# Substitutions in a minibinder against holo-[acyl-carrier-protein] synthase

The starting design was a helical minibinder of 94 residues, modelled against holo-[acyl-carrier-protein] synthase from Lactobacillales. All structures and binding effects described here were computed, and none is an experimental finding.

Target sequence: MIYGTGIDITDLARVQQVVSDYPAFLTRVLTPGELSDYQRLSGQRAVEFLAGRWSVKESYGKALGTGIGKAFGFQDLEVRDNAVGRPEVRRQPFRGIAHVSISHTATVVMTQVILERGQ

Starting design: KEKAVKTLYDLFSKVIKENPELDIKEMRKLLMDEFDKLVEKIKEEGDKTEEGIEIVGMSNSDAQIAIDLTWDVLRNGIDLTPEETIEKLVRMLR

Binder helix 4 lay across the target's Tyr22, Phe25, Trp54 and Phe74, forming salt bridges with target Arg14 and Arg28. Helix 2 met the target loop containing Gly69 and Lys70, while helix 5 sat by target Val18 and Asp21. Each trial altered the best binder so far, called the parent, and was compared with it.

## 1. Ile65 to Asn

Binder Ile65, which rested against target Phe25 and Trp54 from helix 4, was replaced with Asn. Predicted affinity fell sharply, and the parent was retained. No reliable binding pose emerged, probably because a polar amide suited this aromatic patch poorly.

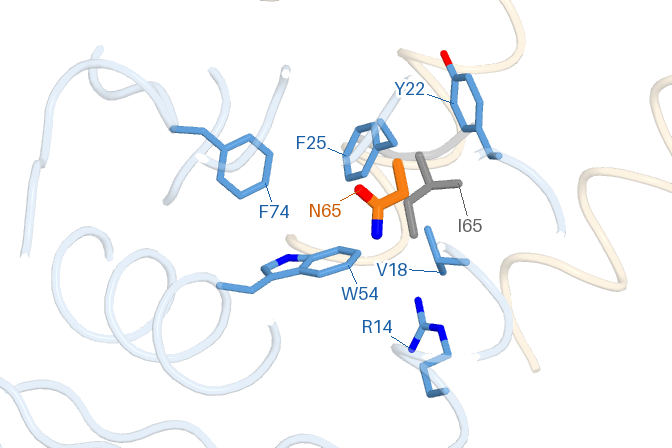
Ile65 (gray) to Asn (orange), overlaid on the parent's pose, with target residues including Phe25 and Trp54 in blue. Each close-up shows one of several predicted models, with close polar atoms joined by dashes; the description keeps to bonds found in a majority of the models.

## 2. Met32 to Ile

In helix 2, Ile replaced Met32, which touched target Gly69 and Lys70. The substitution was predicted to be harmless, but offered no gain and was not kept. Ile32 still reached target Lys70, suggesting that the lost Gly69 contact mattered little.

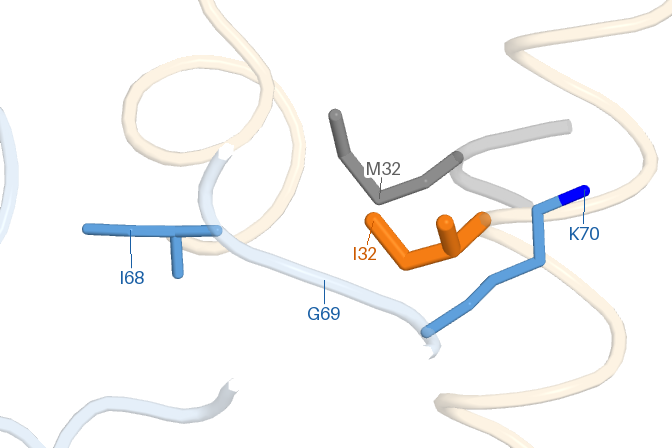
Met32 to Ile beside target Ile68, Gly69 and Lys70.

## 3. Asn60 to Tyr and Leu69 to His

Two helix 4 residues changed together, Asn60 to Tyr and Leu69 to His. They had packed and hydrogen-bonded with target Ile68 and Tyr22, respectively. The pair was predicted to be very harmful and was discarded. The binder could not be placed with confidence, and neither substitution could be blamed alone.

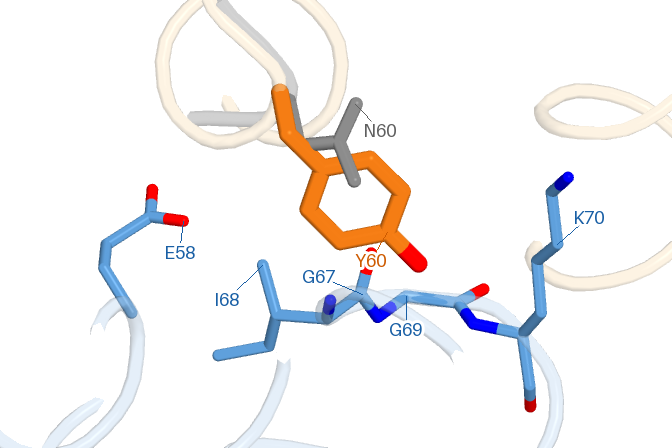
Asn60 to Tyr, overlaid on the parent's pose, near target Gly67, Ile68 and Gly69.

## 4. Asp68 to Phe

Asp68 in helix 4 became Phe. The aspartate had lain against target Tyr22 and Phe25 and formed a salt bridge with target Arg28. Predicted affinity rose, and the variant became the parent.

Phe68 kept a backbone hydrogen bond to target Tyr22 and packed against all three residues, so a ring probably suited this largely aromatic surface better than a carboxylate. Elsewhere, binder Arg28 gained a hydrogen bond to the backbone of target Gly69, while binder Asp36 lost its salt bridge to target Lys70.

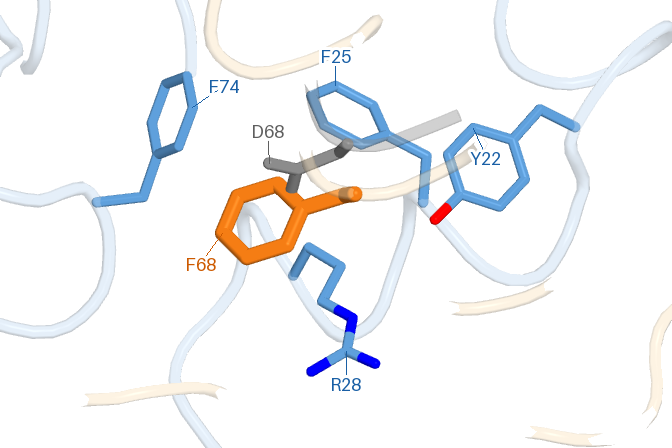
Asp68 to Phe among target Tyr22, Phe25, Arg28 and Phe74.

## 5. Arg91 to Gln

Gln was substituted for Arg91, a helix 5 residue paired with target Asp21. Predicted affinity was essentially unchanged, and the parent stayed. Gln91 only grazed the aspartate, implying that the salt bridge had contributed little.

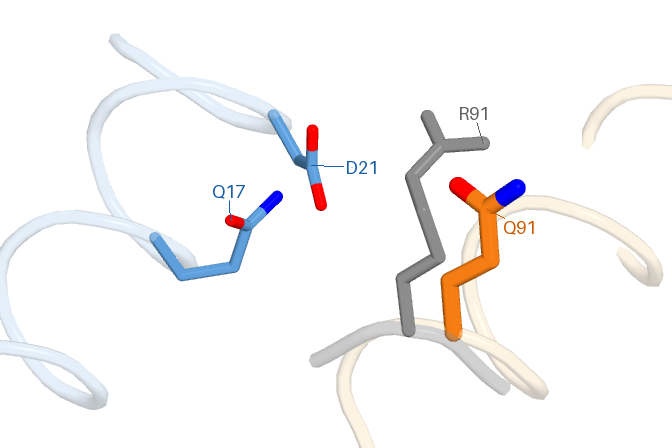
Arg91 to Gln with target Gln17 and Asp21.

## 6. Lys88 to Tyr

Lys88, also in helix 5, was changed to Tyr. It had held target Asp21 through a salt bridge and a hydrogen bond to its backbone. A large fall in predicted affinity ruled the variant out. No dependable complex was obtained, perhaps because a rigid, neutral ring could not reproduce either interaction.

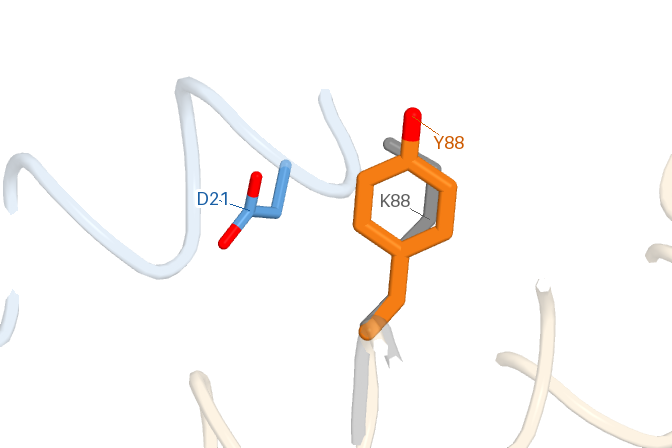
Lys88 to Tyr, overlaid on the parent's pose, next to target Asp21.

## 7. Ile65 to Trp

Trp replaced Ile65, which now contacted target Val18, Phe25 and Trp54. This was predicted to be strongly harmful, so Ile remained. The indole reached target Tyr22 but no longer packed against Trp54, and binder Phe68 lost contact with target Phe25. The larger side chain apparently disturbed the fit despite being hydrophobic.

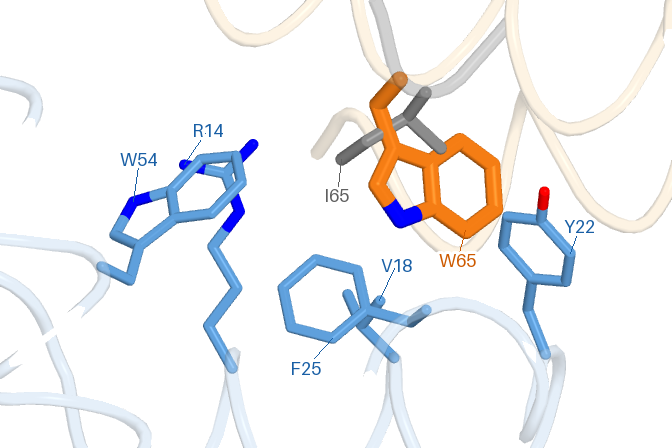
Ile65 to Trp among target Val18, Tyr22, Phe25 and Trp54.

## 8. Phe68 to Arg

Phe68, seated against target Tyr22, Phe25 and Arg28, was exchanged for Arg. Predicted affinity dropped steeply, and Phe was kept. The binder's placement became uncertain, plausibly because the substitution removed aromatic packing and put a positive charge beside target Arg28.

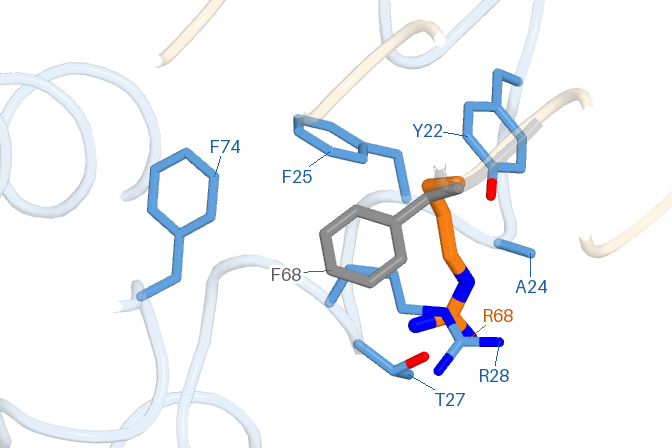
Phe68 to Arg, overlaid on the parent's pose, near target Tyr22, Phe25 and Arg28.

## 9. Asp72 to Ser

Asp72 in helix 4 was shortened to Ser. It had packed and hydrogen-bonded with target Tyr22 and paired with target Arg28. The variant was rejected after a large loss of predicted affinity. It had no convincing pose, and serine probably lacked the reach and charge to engage both partners.

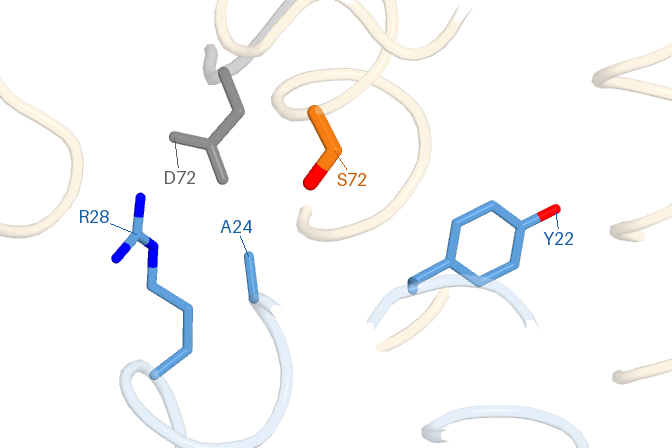
Asp72 to Ser with target Tyr22, Ala24 and Arg28.

## 10. Ile65 to Arg

Arg took the place of Ile65 against target Val18, Phe25 and Trp54. Predicted affinity fell far below that of the parent, which was retained. No trustworthy pose was found. Together with the Asn and Trp results, this suggested a site needing both nonpolar character and moderate size.

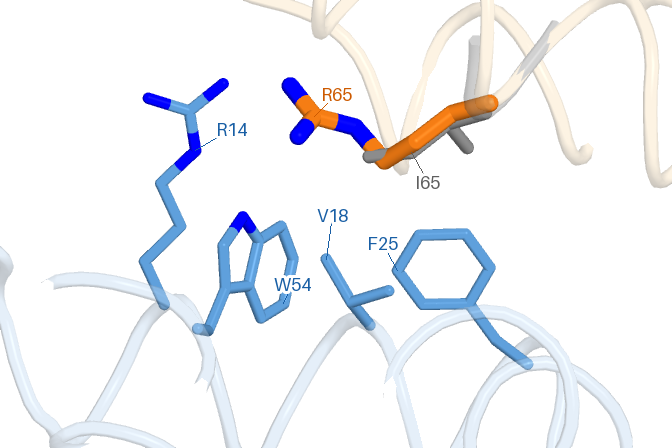
Ile65 to Arg among target Arg14, Val18, Phe25 and Trp54.

## 11. Gln64 to Asn and Trp71 to Phe

In helix 4, Gln64 became Asn and Trp71 became Phe. The glutamine had contacted target Ile68 and Phe74, whereas the tryptophan only brushed target Arg28. The combination was predicted to be helpful, and both were carried forward.

Asn64 stayed against target Phe74 and hydrogen-bonded to the backbone of target Ile68, as binder Asn60 lost its own bond there. Phe71 remained marginal, but binder Ile24 gained contact with target Arg28. Either substitution could have produced the gain.

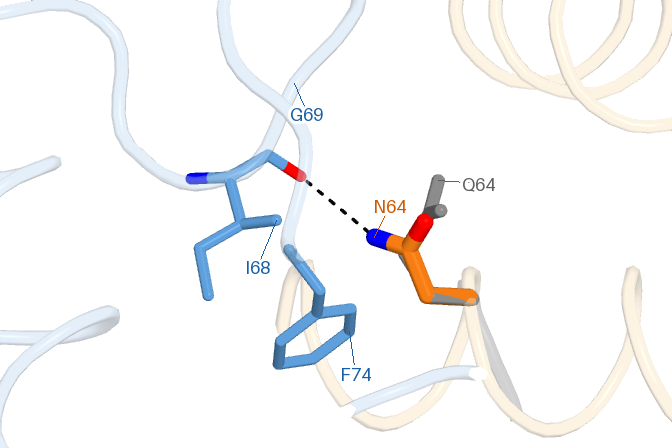
Gln64 to Asn beside target Ile68, Gly69 and Phe74.

## 12. Arg28 to Ser

Binder Arg28 in helix 2, then hydrogen-bonded to the backbone of target Gly69 and Lys70, was replaced with Ser. Predicted affinity fell, and the substitution was dropped. Ser28 scarcely reached target Gly69 and was presumably too short to hold the loop. Salt bridges regained elsewhere did not appear to compensate.

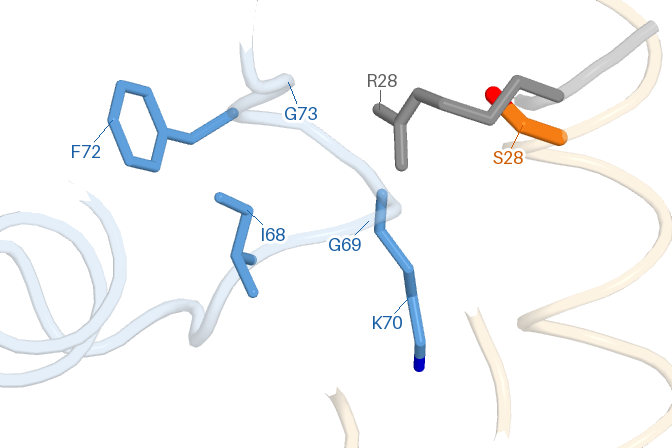
Binder Arg28 to Ser near target Ile68, Gly69 and Lys70.

## 13. Ile24 to Gln and Asp72 to Trp

This trial combined Ile24 to Gln in helix 2 with Asp72 to Trp. Both original residues contacted target Arg28, and Asp72 also bonded to target Tyr22. The predicted effect was severely harmful, leaving the parent in place. The complex could not be modelled confidently. Loss of the aspartate was a plausible cause, given trial 9, but the two effects were not separated.

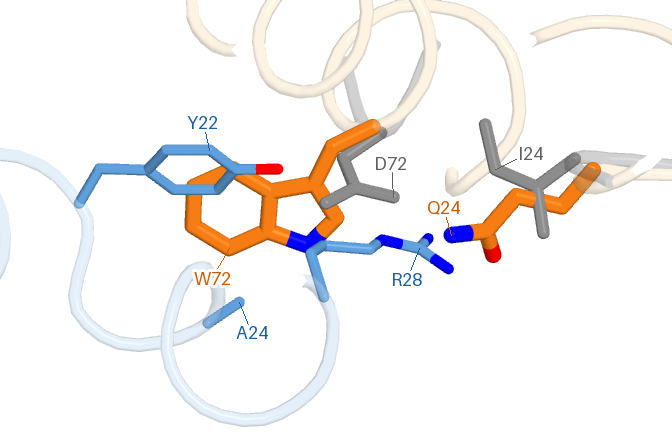
Asp72 to Trp and Ile24 to Gln, overlaid on the parent's pose, with target Tyr22, Ala24 and Arg28.

## 14. Asn60 to Tyr

Asn60, which now lay against target Ile68 without a hydrogen bond, was changed to Tyr alone. Predicted affinity rose, making this the new parent. Tyr60 spread over target Gly67, Ile68 and Gly69, where the glycines probably left backbone accessible to a flat ring. This pointed to Leu69 to His as the liability in trial 3, although the parent had since changed.

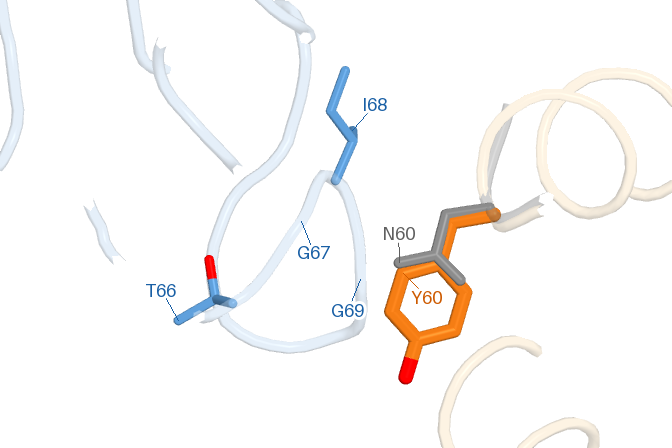
Asn60 to Tyr alongside target Thr66, Gly67, Ile68 and Gly69.

## 15. Arg28 to Trp and Asp72 to Ile

Binder Arg28, bonded to the backbone of target Gly69, became Trp, while Asp72, the partner of target Tyr22 and Arg28, became Ile. Predicted affinity fell heavily, and neither was kept. No credible pose remained. Both substitutions removed polar groups that had seemed useful, so either or both may have been responsible.

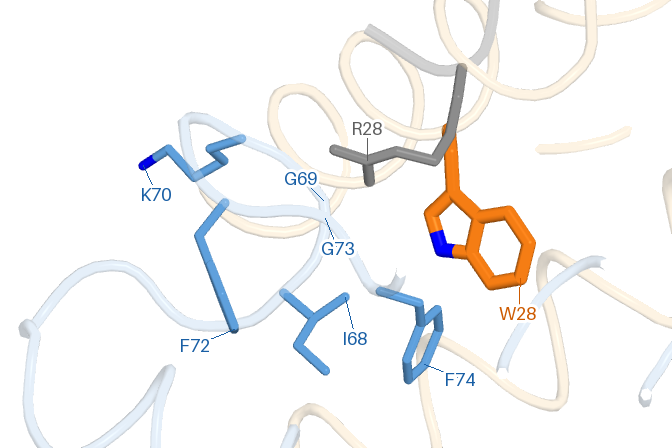
Binder Arg28 to Trp near target Gly69, Lys70 and Phe74.

## 16. Asp62 to Leu and Ile78 to Leu

Leu replaced both Asp62 in helix 4, which formed a salt bridge with target Arg14, and the loop residue Ile78, which touched target Tyr22. The pair was predicted to be harmful and was set aside. Leu62 hardly met target Arg14, Leu78 made no consistent contact, and binder Arg94 lost its salt bridge to target Asp11. Any of these losses might have contributed.

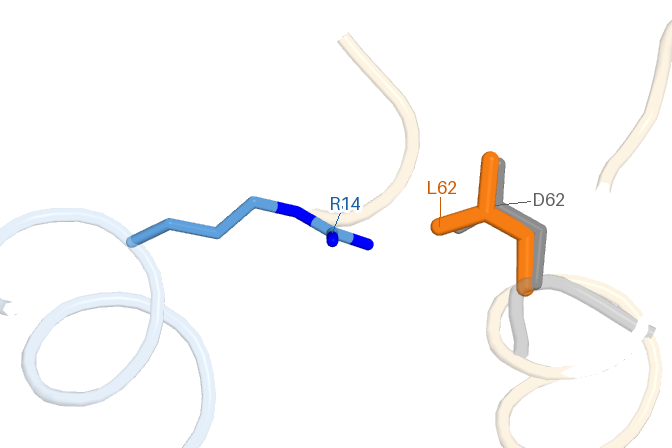
Asp62 to Leu beside target Arg14.

## 17. Arg28 to Ile

Ile was introduced in place of binder Arg28, the hydrogen-bond donor to the backbone of target Gly69. The fall in predicted affinity was large, and Arg stayed. Ile28 made only glancing contact with that glycine, and binder Tyr60 no longer packed against it. As with Ser, the likely shortcoming was the absence of a long hydrogen-bonding side chain.

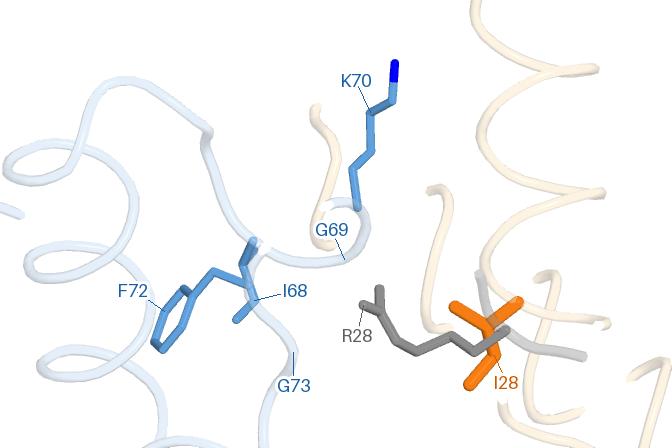
Binder Arg28 to Ile near target Ile68, Gly69 and Lys70.

## 18. Phe68 to Asp

Phe68, by now touching target Tyr22, Phe25, Arg28 and Phe74, was returned to Asp. The reversion was predicted to be highly harmful and was not adopted. Asp68 restored the salt bridge to target Arg28 but packed only against Tyr22, and binder Arg28 lost its bond to target Gly69. Broad packing again appeared to outweigh the charge pair.

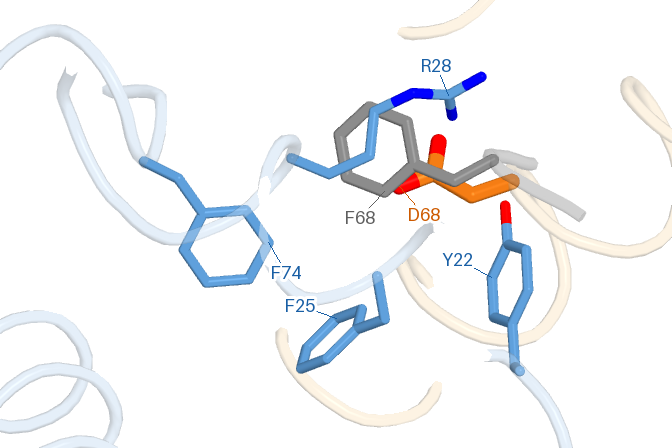
Phe68 to Asp among target Tyr22, Phe25, Arg28 and Phe74.

## The final design and the target's preferences

The best design came from trial 14 and carried Asn60 to Tyr, Gln64 to Asn, Asp68 to Phe and Trp71 to Phe. Its interface was modelled confidently, and its predicted affinity was far above that of the starting design.

Final design: KEKAVKTLYDLFSKVIKENPELDIKEMRKLLMDEFDKLVEKIKEEGDKTEEGIEIVGMSYSDANIAIFLTFDVLRNGIDLTPEETIEKLVRMLR

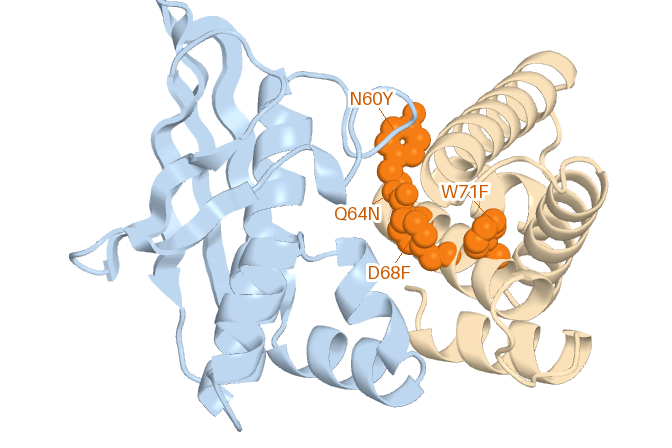
The final complex, with the target in pale blue, the binder in pale orange and side chains differing from the start as orange spheres.

The predictions favored a binder whose helix 4 covered the target's aromatic patch, with a medium-sized hydrophobe such as Ile at position 65 and Phe at 68. Against the target's glycine-rich loop they favored Tyr at binder position 60. Asn64 and Phe71 were supported only as a pair, and Leu69 was never varied alone.

Around this core, the predictions favored three polar anchors on the binder: Asp72 for target Tyr22 and Arg28, Lys88 for target Asp21, and Arg28 for the backbone of target Gly69. Binder Asp62 and Ile78 were better kept than jointly changed to Leu, whereas positions 32 and 91 tolerated Ile and Gln, respectively. The choices predicted to be worth avoiding were polar or oversized residues at 65, either charge at 68, and anchor replacements lacking the reach or charge to keep those bonds.